Student: The target is a MoaF-like domain-containing protein from Pseudomonadota, possibly a single domain of it: MNQIDLFPYAGRSFVVNYGGDLVFRNTYADDGTTVTAEFLQGPQKGARMTVPFKWTALEGGFHLLSWQEKDKSTVVHCDNFEAKTTRSFYTMMDGSFYVMSGTISE

The starting binder is a nanobody, numbered sequentially along its chain: EVQLVESGGGVVQPGRSLRLSCAASGFTISSSSMHWVRQAPGKGLEWIGNINKDGLTYYNPSLKSLVTISRDDSTNTLYLQMNSLRAEDTAIYYCARGGSGFIGLSVSFLHYWGKGTLVTVSS

Predicted complex (target, then binder):
Amino acid sequence: MNQIDLFPYAGRSFVVNYGGDLVFRNTYADDGTTVTAEFLQGPQKGARMTVPFKWTALEGGFHLLSWQEKDKSTVVHCDNFEAKTTRSFYTMMDGSFYVMSGTISE
Amino acid sequence: EVQLVESGGGVVQPGRSLRLSCAASGFTISSSSMHWVRQAPGKGLEWIGNINKDGLTYYNPSLKSLVTISRDDSTNTLYLQMNSLRAEDTAIYYCARGGSGFIGLSVSFLHYWGKGTLVTVSS
Repeated sequence: MNQIDLFPYAGRSFVVNYGGDLVFRNTYADDGTTVTAEFLQGPQKGARMTVPFKWTALEGGFHLLSWQEKDKSTVVHCDNFEAKTTRSFYTMMDGSFYVMSGTISE
Repeated sequence: EVQLVESGGGVVQPGRSLRLSCAASGFTISSSSMHWVRQAPGKGLEWIGNINKDGLTYYNPSLKSLVTISRDDSTNTLYLQMNSLRAEDTAIYYCARGGSGFIGLSVSFLHYWGKGTLVTVSS
């Protein structure tokens, strides 16, 4: 599915905090087509990844964002940037499955 | 039971290279993401990199040009090649079994650890 509309948060950067060392800076490209995630905490601080993503708006200010990583691991976020919440779903190619809740800040 | 045993540490002169080994037992090494992590004296843990079950590698950006991770599935052994060693590379080096994907780089997902092997870089 091609996204025709510009992602409303294109060009912006957010901190996503799931707790512990799972704290990321997610930066959305100006053209709204890619997200760059960077570890902000823990031994892996500074590790980063840029991937294309797809999104759709939902009622109540929520957005679904999804992407695949290089190894085909699949990530879905249910994000509300105004309410500053995320619920994220990680299906990893090793079979691991994580559902995590966190906060979004700038 | 899952066991990870690191070896190959010791005293080495600056500028030299060193290869560490991690012998795995109780599981097939290619079935998991395998990681190297180090801890310098008095410092916190520093993630070095990993190799996923499909052979893709990720490295800590600060170390990327200095290290190479590989594995030998026939001997169930993980390797860390380190080049141009410096005094700041002195650390206990651990191998660990963990998760895949970008999120799997988190030490929160490293469930099994070896006891470590000490590398001392000293003239």

Where do they meet?

Tutor: Mostly on the target's strands, where L22, F24, F39, M49, Y90 and Y98 offer a hydrophobic surface. Target loops add P43, Q44 and the acidic D21, D71 and D94. The binder's CDR3 makes most of the contacts, helped by CDR2 and the framework. All structures and binding effects here are model predictions, so experiments might show something different.

Student: In the binder's CDR2, K53 rests against target D94. Is the K53->I variant a stronger binder?

Tutor: Yes, it's predicted to be stronger, and it becomes the incumbent, the design that later swaps build on. I53 still touches D94, and binder D54 now meets target D71. Lysine's charge is apparently dispensable, and isoleucine may seat the loop better.

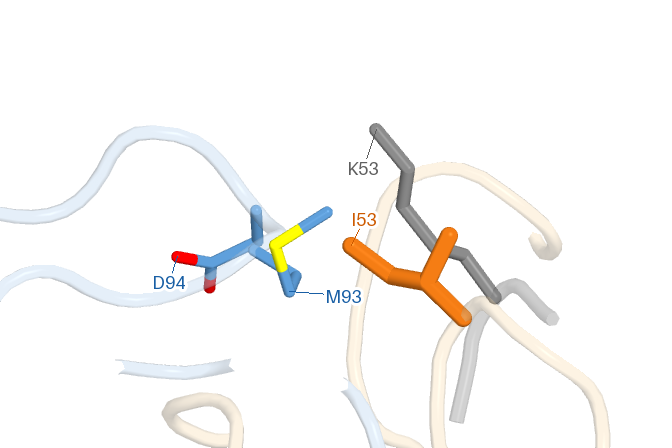
K53->I beside target M93 and D94, with the old side chain gray, the new one orange and target residues blue. In every panel, a dashed line is a polar contact in that particular model; the discussion ignores those that don't recur across predictions.

Student: In CDR3, S108 hydrogen-bonds to target D21. Tell me whether the S108->R variant gains or loses affinity.

Tutor: Neither; predicted affinity is about unchanged, so the incumbent stays. Arginine gives up the bond and lies against target L22, while binder I103 picks up target Y98. These changes may offset each other.

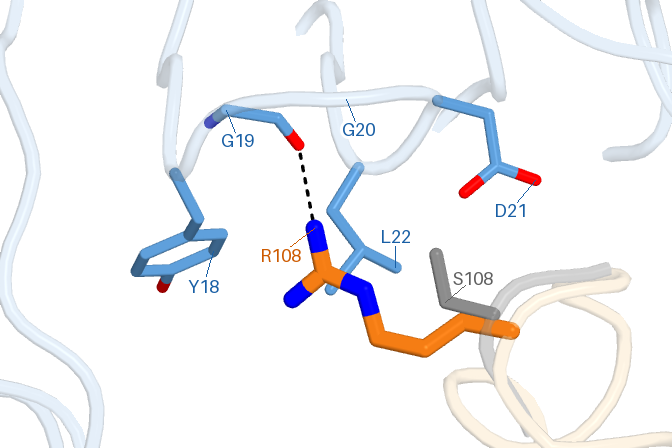
S108->R near target D21 and L22.

Student: CDR3's S106 also bonds to target D21, and touches L22 and F39. Does the S106->L variant bind less well than the incumbent?

Tutor: Yes, less well in the model. Leucine touches the same residues but has no hydroxyl for the bond. Despite gains elsewhere, binder V107 loses its backbone bond to D21 too, so the cost probably comes from disturbing this polar anchor.

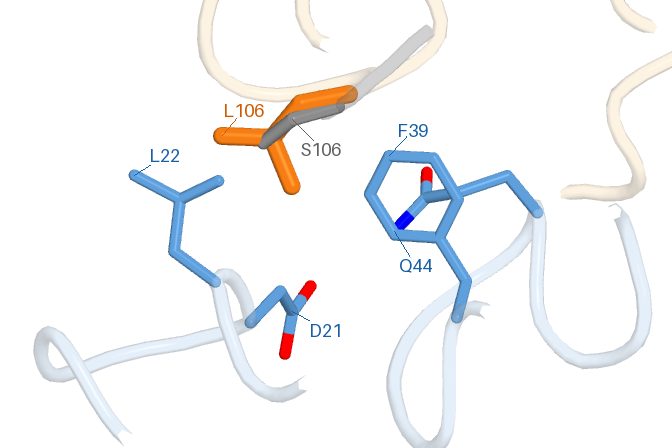
S106->L with target D21, L22 and F39.

Student: G101 in CDR3 only grazes target E69, D71, S73 and M92. True or false: compared with the incumbent, G101->S changes binding very little.

Tutor: False; predicted binding deteriorates. Serine contacts target M92, but neighboring binder S100 loses its backbone bond and packing with target D94. Even a small side chain may displace the loop here.

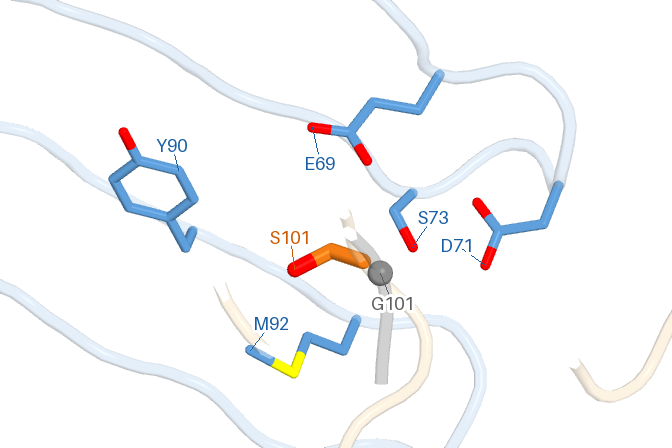
G101->S among target E69, D71, S73 and M92.

Student: CDR3's F102 nestles among target F24, A37, F39, A47, R48 and M49, with its backbone bonded to E69. Is the F102->N variant a stronger binder?

Tutor: No, it's predicted to be far weaker. The model finds no reliable placement, so there are no new contacts to describe. A small polar amide presumably cannot replace a ring in this largely hydrophobic pocket.

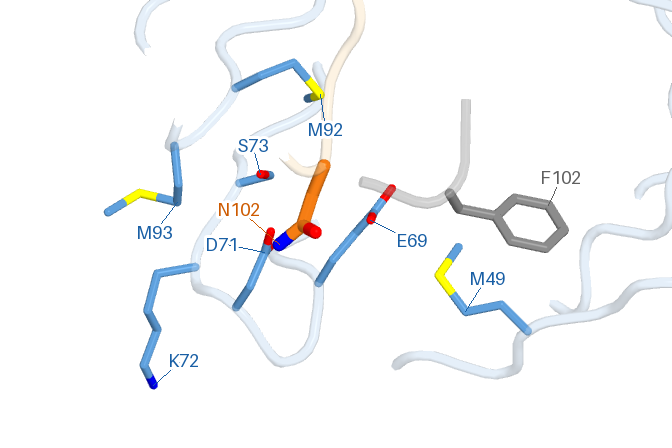
F102->N laid onto the incumbent's pose, near target M49, E69 and M92.

Student: Valine would put a nonpolar group in that same pocket. Tell me whether the F102->V variant gains or loses affinity.

Tutor: It loses a great deal of predicted affinity, again without a trustworthy pose. Hydrophobicity alone seems insufficient, and valine is probably too short to fill the space.

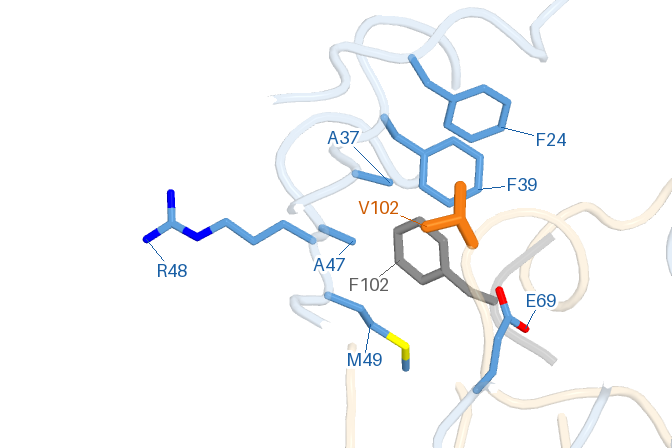
F102->V with target F24, F39 and M49.

Student: F109 in CDR3 lies against target L22 and Y98. Does the F109->Y variant bind less well than the incumbent?

Tutor: No, it's expected to bind about as well, and F109 stays. Tyrosine keeps those contacts, although binder S100 loses its backbone bond to target D94. The shared ring likely does the work, with little help from the hydroxyl.

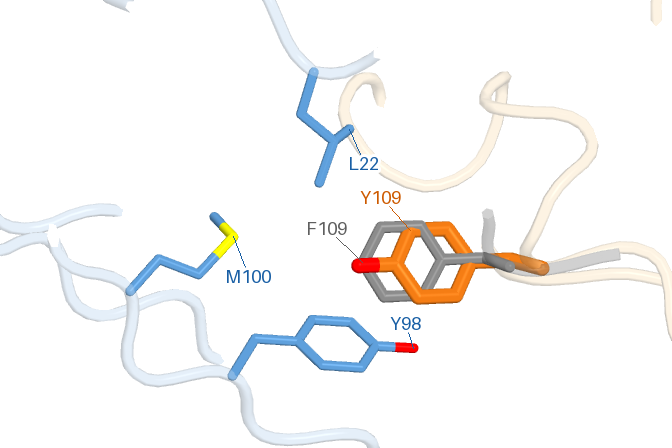
F109->Y beside target L22 and Y98.

Student: In the incumbent's CDR3, S100 hydrogen-bonds to target D71 and meets D94 through packing and a backbone bond. True or false: S100->T changes binding very little.

Tutor: True, by the prediction, so the incumbent stands. Threonine still touches D94 but loses those hydrogen bonds, which suggests they aren't essential when the residue remains small.

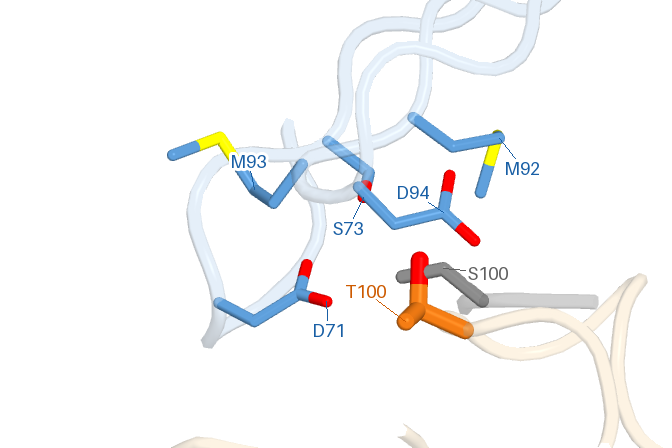
S100->T near target D71 and D94.

Student: Back to binder G101, which just brushes the target's acidic E69 and D71. Is the G101->K variant a stronger binder?

Tutor: No, it's computed to be much weaker, and no dependable complex emerges. Lysine might look suited to those acids, but since serine also hurts, the position probably needs glycine's tiny size or backbone freedom.

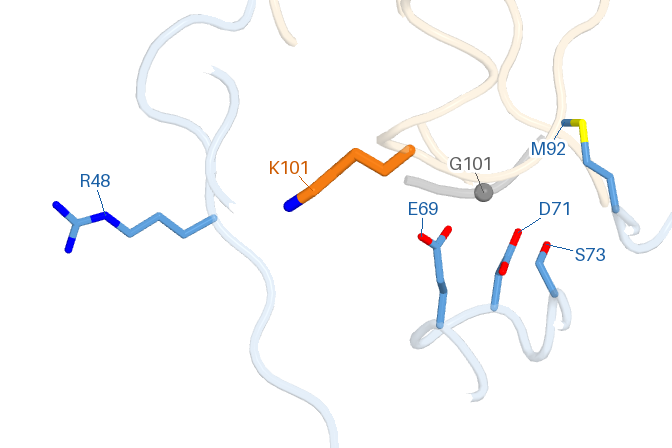
G101->K with target E69, D71 and M92.

Student: Binder F102 has its ring against target F24, F39 and M49. Tell me whether the F102->W variant gains or loses affinity.

Tutor: It loses affinity in the model, though less than with asparagine or valine. Tryptophan keeps most pocket contacts and the E69 bond, trading target A47 for E38. However, binder D54, I103 and L105 lose touch with target D71, L22 and Q44, respectively. The larger ring seems to fit at its neighbors' expense.

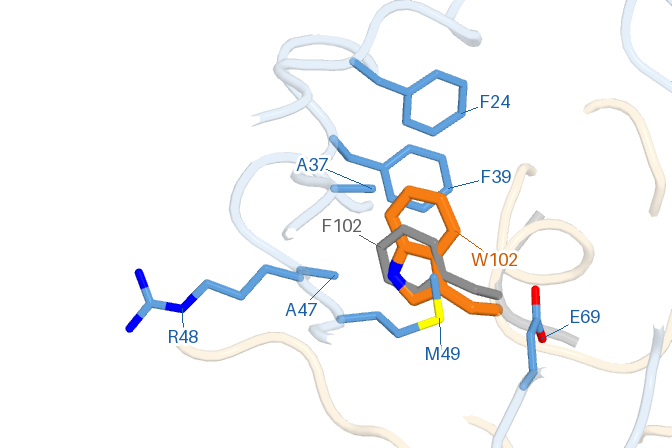
F102->W among target F24, F39, M49 and E69.

Student: Binder F109 presents its ring to target L22 and Y98. Does the F109->I variant bind less well than the incumbent?

Tutor: Yes, far less well, the model predicts. Isoleucine keeps Y98 but loses L22. Binder S100 and S108 gain contacts, yet framework L45 leaves target P43, and framework W47 loses its backbone bond there. A ring at 109 may help orient the whole nanobody, which would fit tyrosine being tolerated.

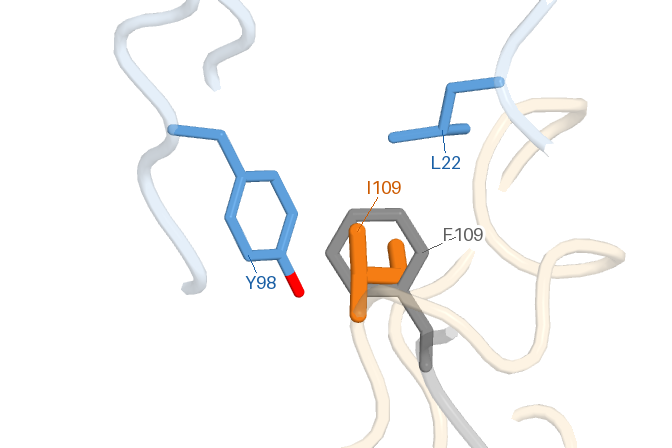
F109->I beside target L22 and Y98.

Student: Binder S106 offers its hydroxyl to target D21, next to L22 and F39. True or false: S106->F changes binding very little.

Tutor: False; modelled binding deteriorates. Phenylalanine touches those residues, but the bonds to D21 from this position and binder V107 vanish, and new bonds elsewhere don't compensate. As with leucine, nonpolar bulk seems a poor substitute for a small hydrogen-bond donor.

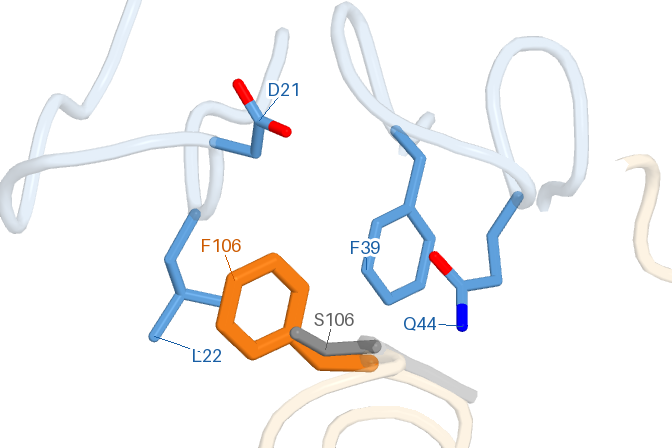
S106->F with target D21, L22 and F39.

Student: Consider binder F102 again, in the pocket lined by target F24, F39 and M49. Is the F102->I variant a stronger binder?

Tutor: No, it's predicted to be far weaker, with no credible bound arrangement. Taken together, the swaps here suggest that the pocket prefers a flat aromatic ring of phenylalanine's size.

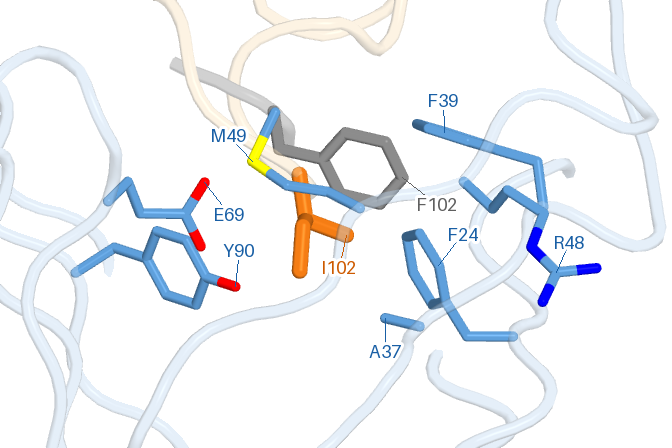
F102->I among target F24, F39 and M49.

Student: Binder S100 makes hydrogen bonds with target D71 and D94. Tell me whether the S100->L variant gains or loses affinity.

Tutor: It loses predicted affinity. Leucine lies against target M92, M93 and D94 without those bonds, and binder D54 parts from target D71. Threonine sheds the bonds at little cost, so the likelier problem is greasy bulk beside acidic residues.

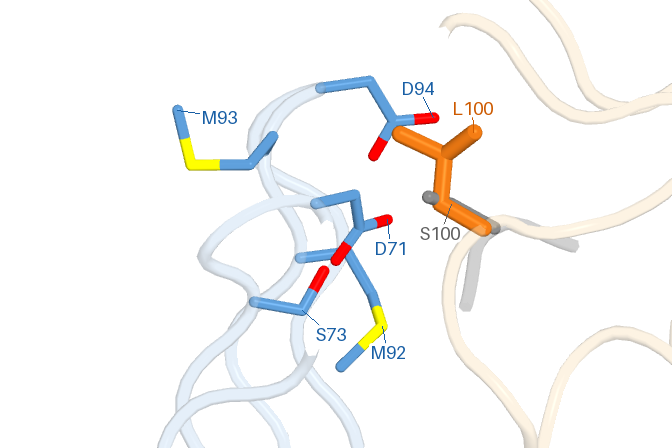
S100->L near target D71, M92, M93 and D94.

Student: G99 in CDR3 hardly reaches target D94. Does the G99->P variant bind less well than the incumbent?

Tutor: No, it's predicted to bind better, and P99 joins I53 in the incumbent. Proline sits against target Y98. Binder N52 gains a hydrogen bond to target D71, and binder S100 bonds to the backbone of target M93 and D94. Proline may both add packing and hold the loop in a favorable shape.

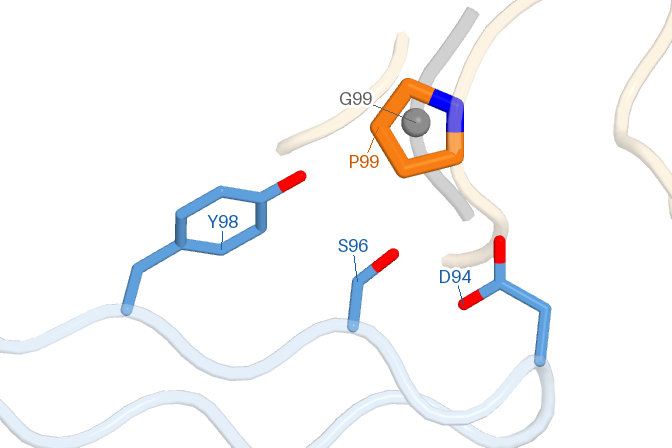
G99->P with target D94, S96 and Y98.

Student: In CDR2, L56 touches target K70. True or false: compared with this incumbent, L56->S changes binding very little.

Tutor: False; predicted binding improves, and the swap is kept. Serine still touches K70. Binder V107 shifts its backbone bond from target D21 to Q44, while binder L105 leaves Q44. A small polar residue may suit this charged loop better, though the contacts don't clearly explain the gain.

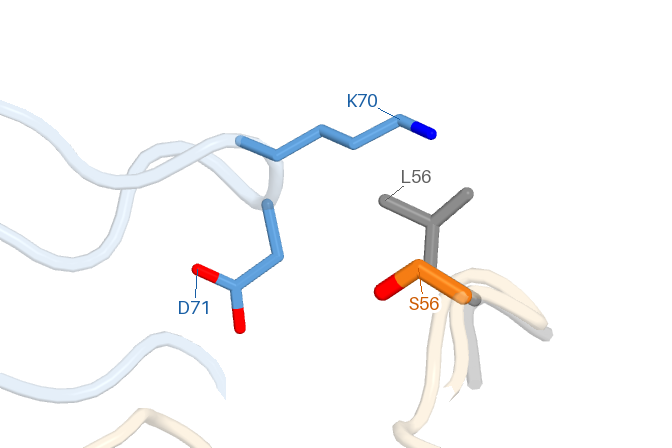
L56->S beside target K70 and D71.

Student: Which design comes out best overall?

Tutor: The one carrying K53->I, G99->P and L56->S, which is predicted to bind far better than the start: EVQLVESGGGVVQPGRSLRLSCAASGFTISSSSMHWVRQAPGKGLEWIGNINIDGSTYYNPSLKSLVTISRDDSTNTLYLQMNSLRAEDTAIYYCARGPSGFIGLSVSFLHYWGKGTLVTVSS

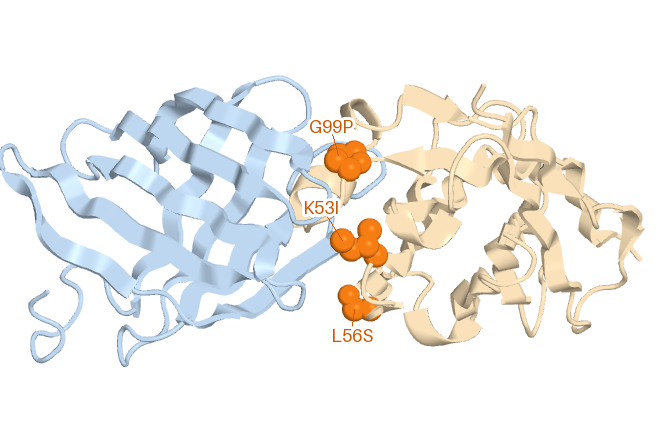
The whole final complex, with the target pale blue, the binder pale orange and side chains that differ from the start as orange spheres.

Student: So what does this target want from a binder?

Tutor: The predictions favor a CDR3 that covers the hydrophobic strands, with phenylalanine at 102, I103 packed alongside, and an aromatic ring at 109. Around these they favor proline at 99, serine or threonine at 100, glycine at 101, and serine at 106 facing target D21, while position 108 accepts serine or arginine. In CDR2 they prefer isoleucine at 53 and serine at 56, and framework L45 and W47 stay against target P43.

They disfavor leucine at 100, bulky nonpolar residues at 106, an oversized ring at 102 and even serine at 101. The largest predicted losses come from putting lysine at 101 or removing the ring at 102 or 109.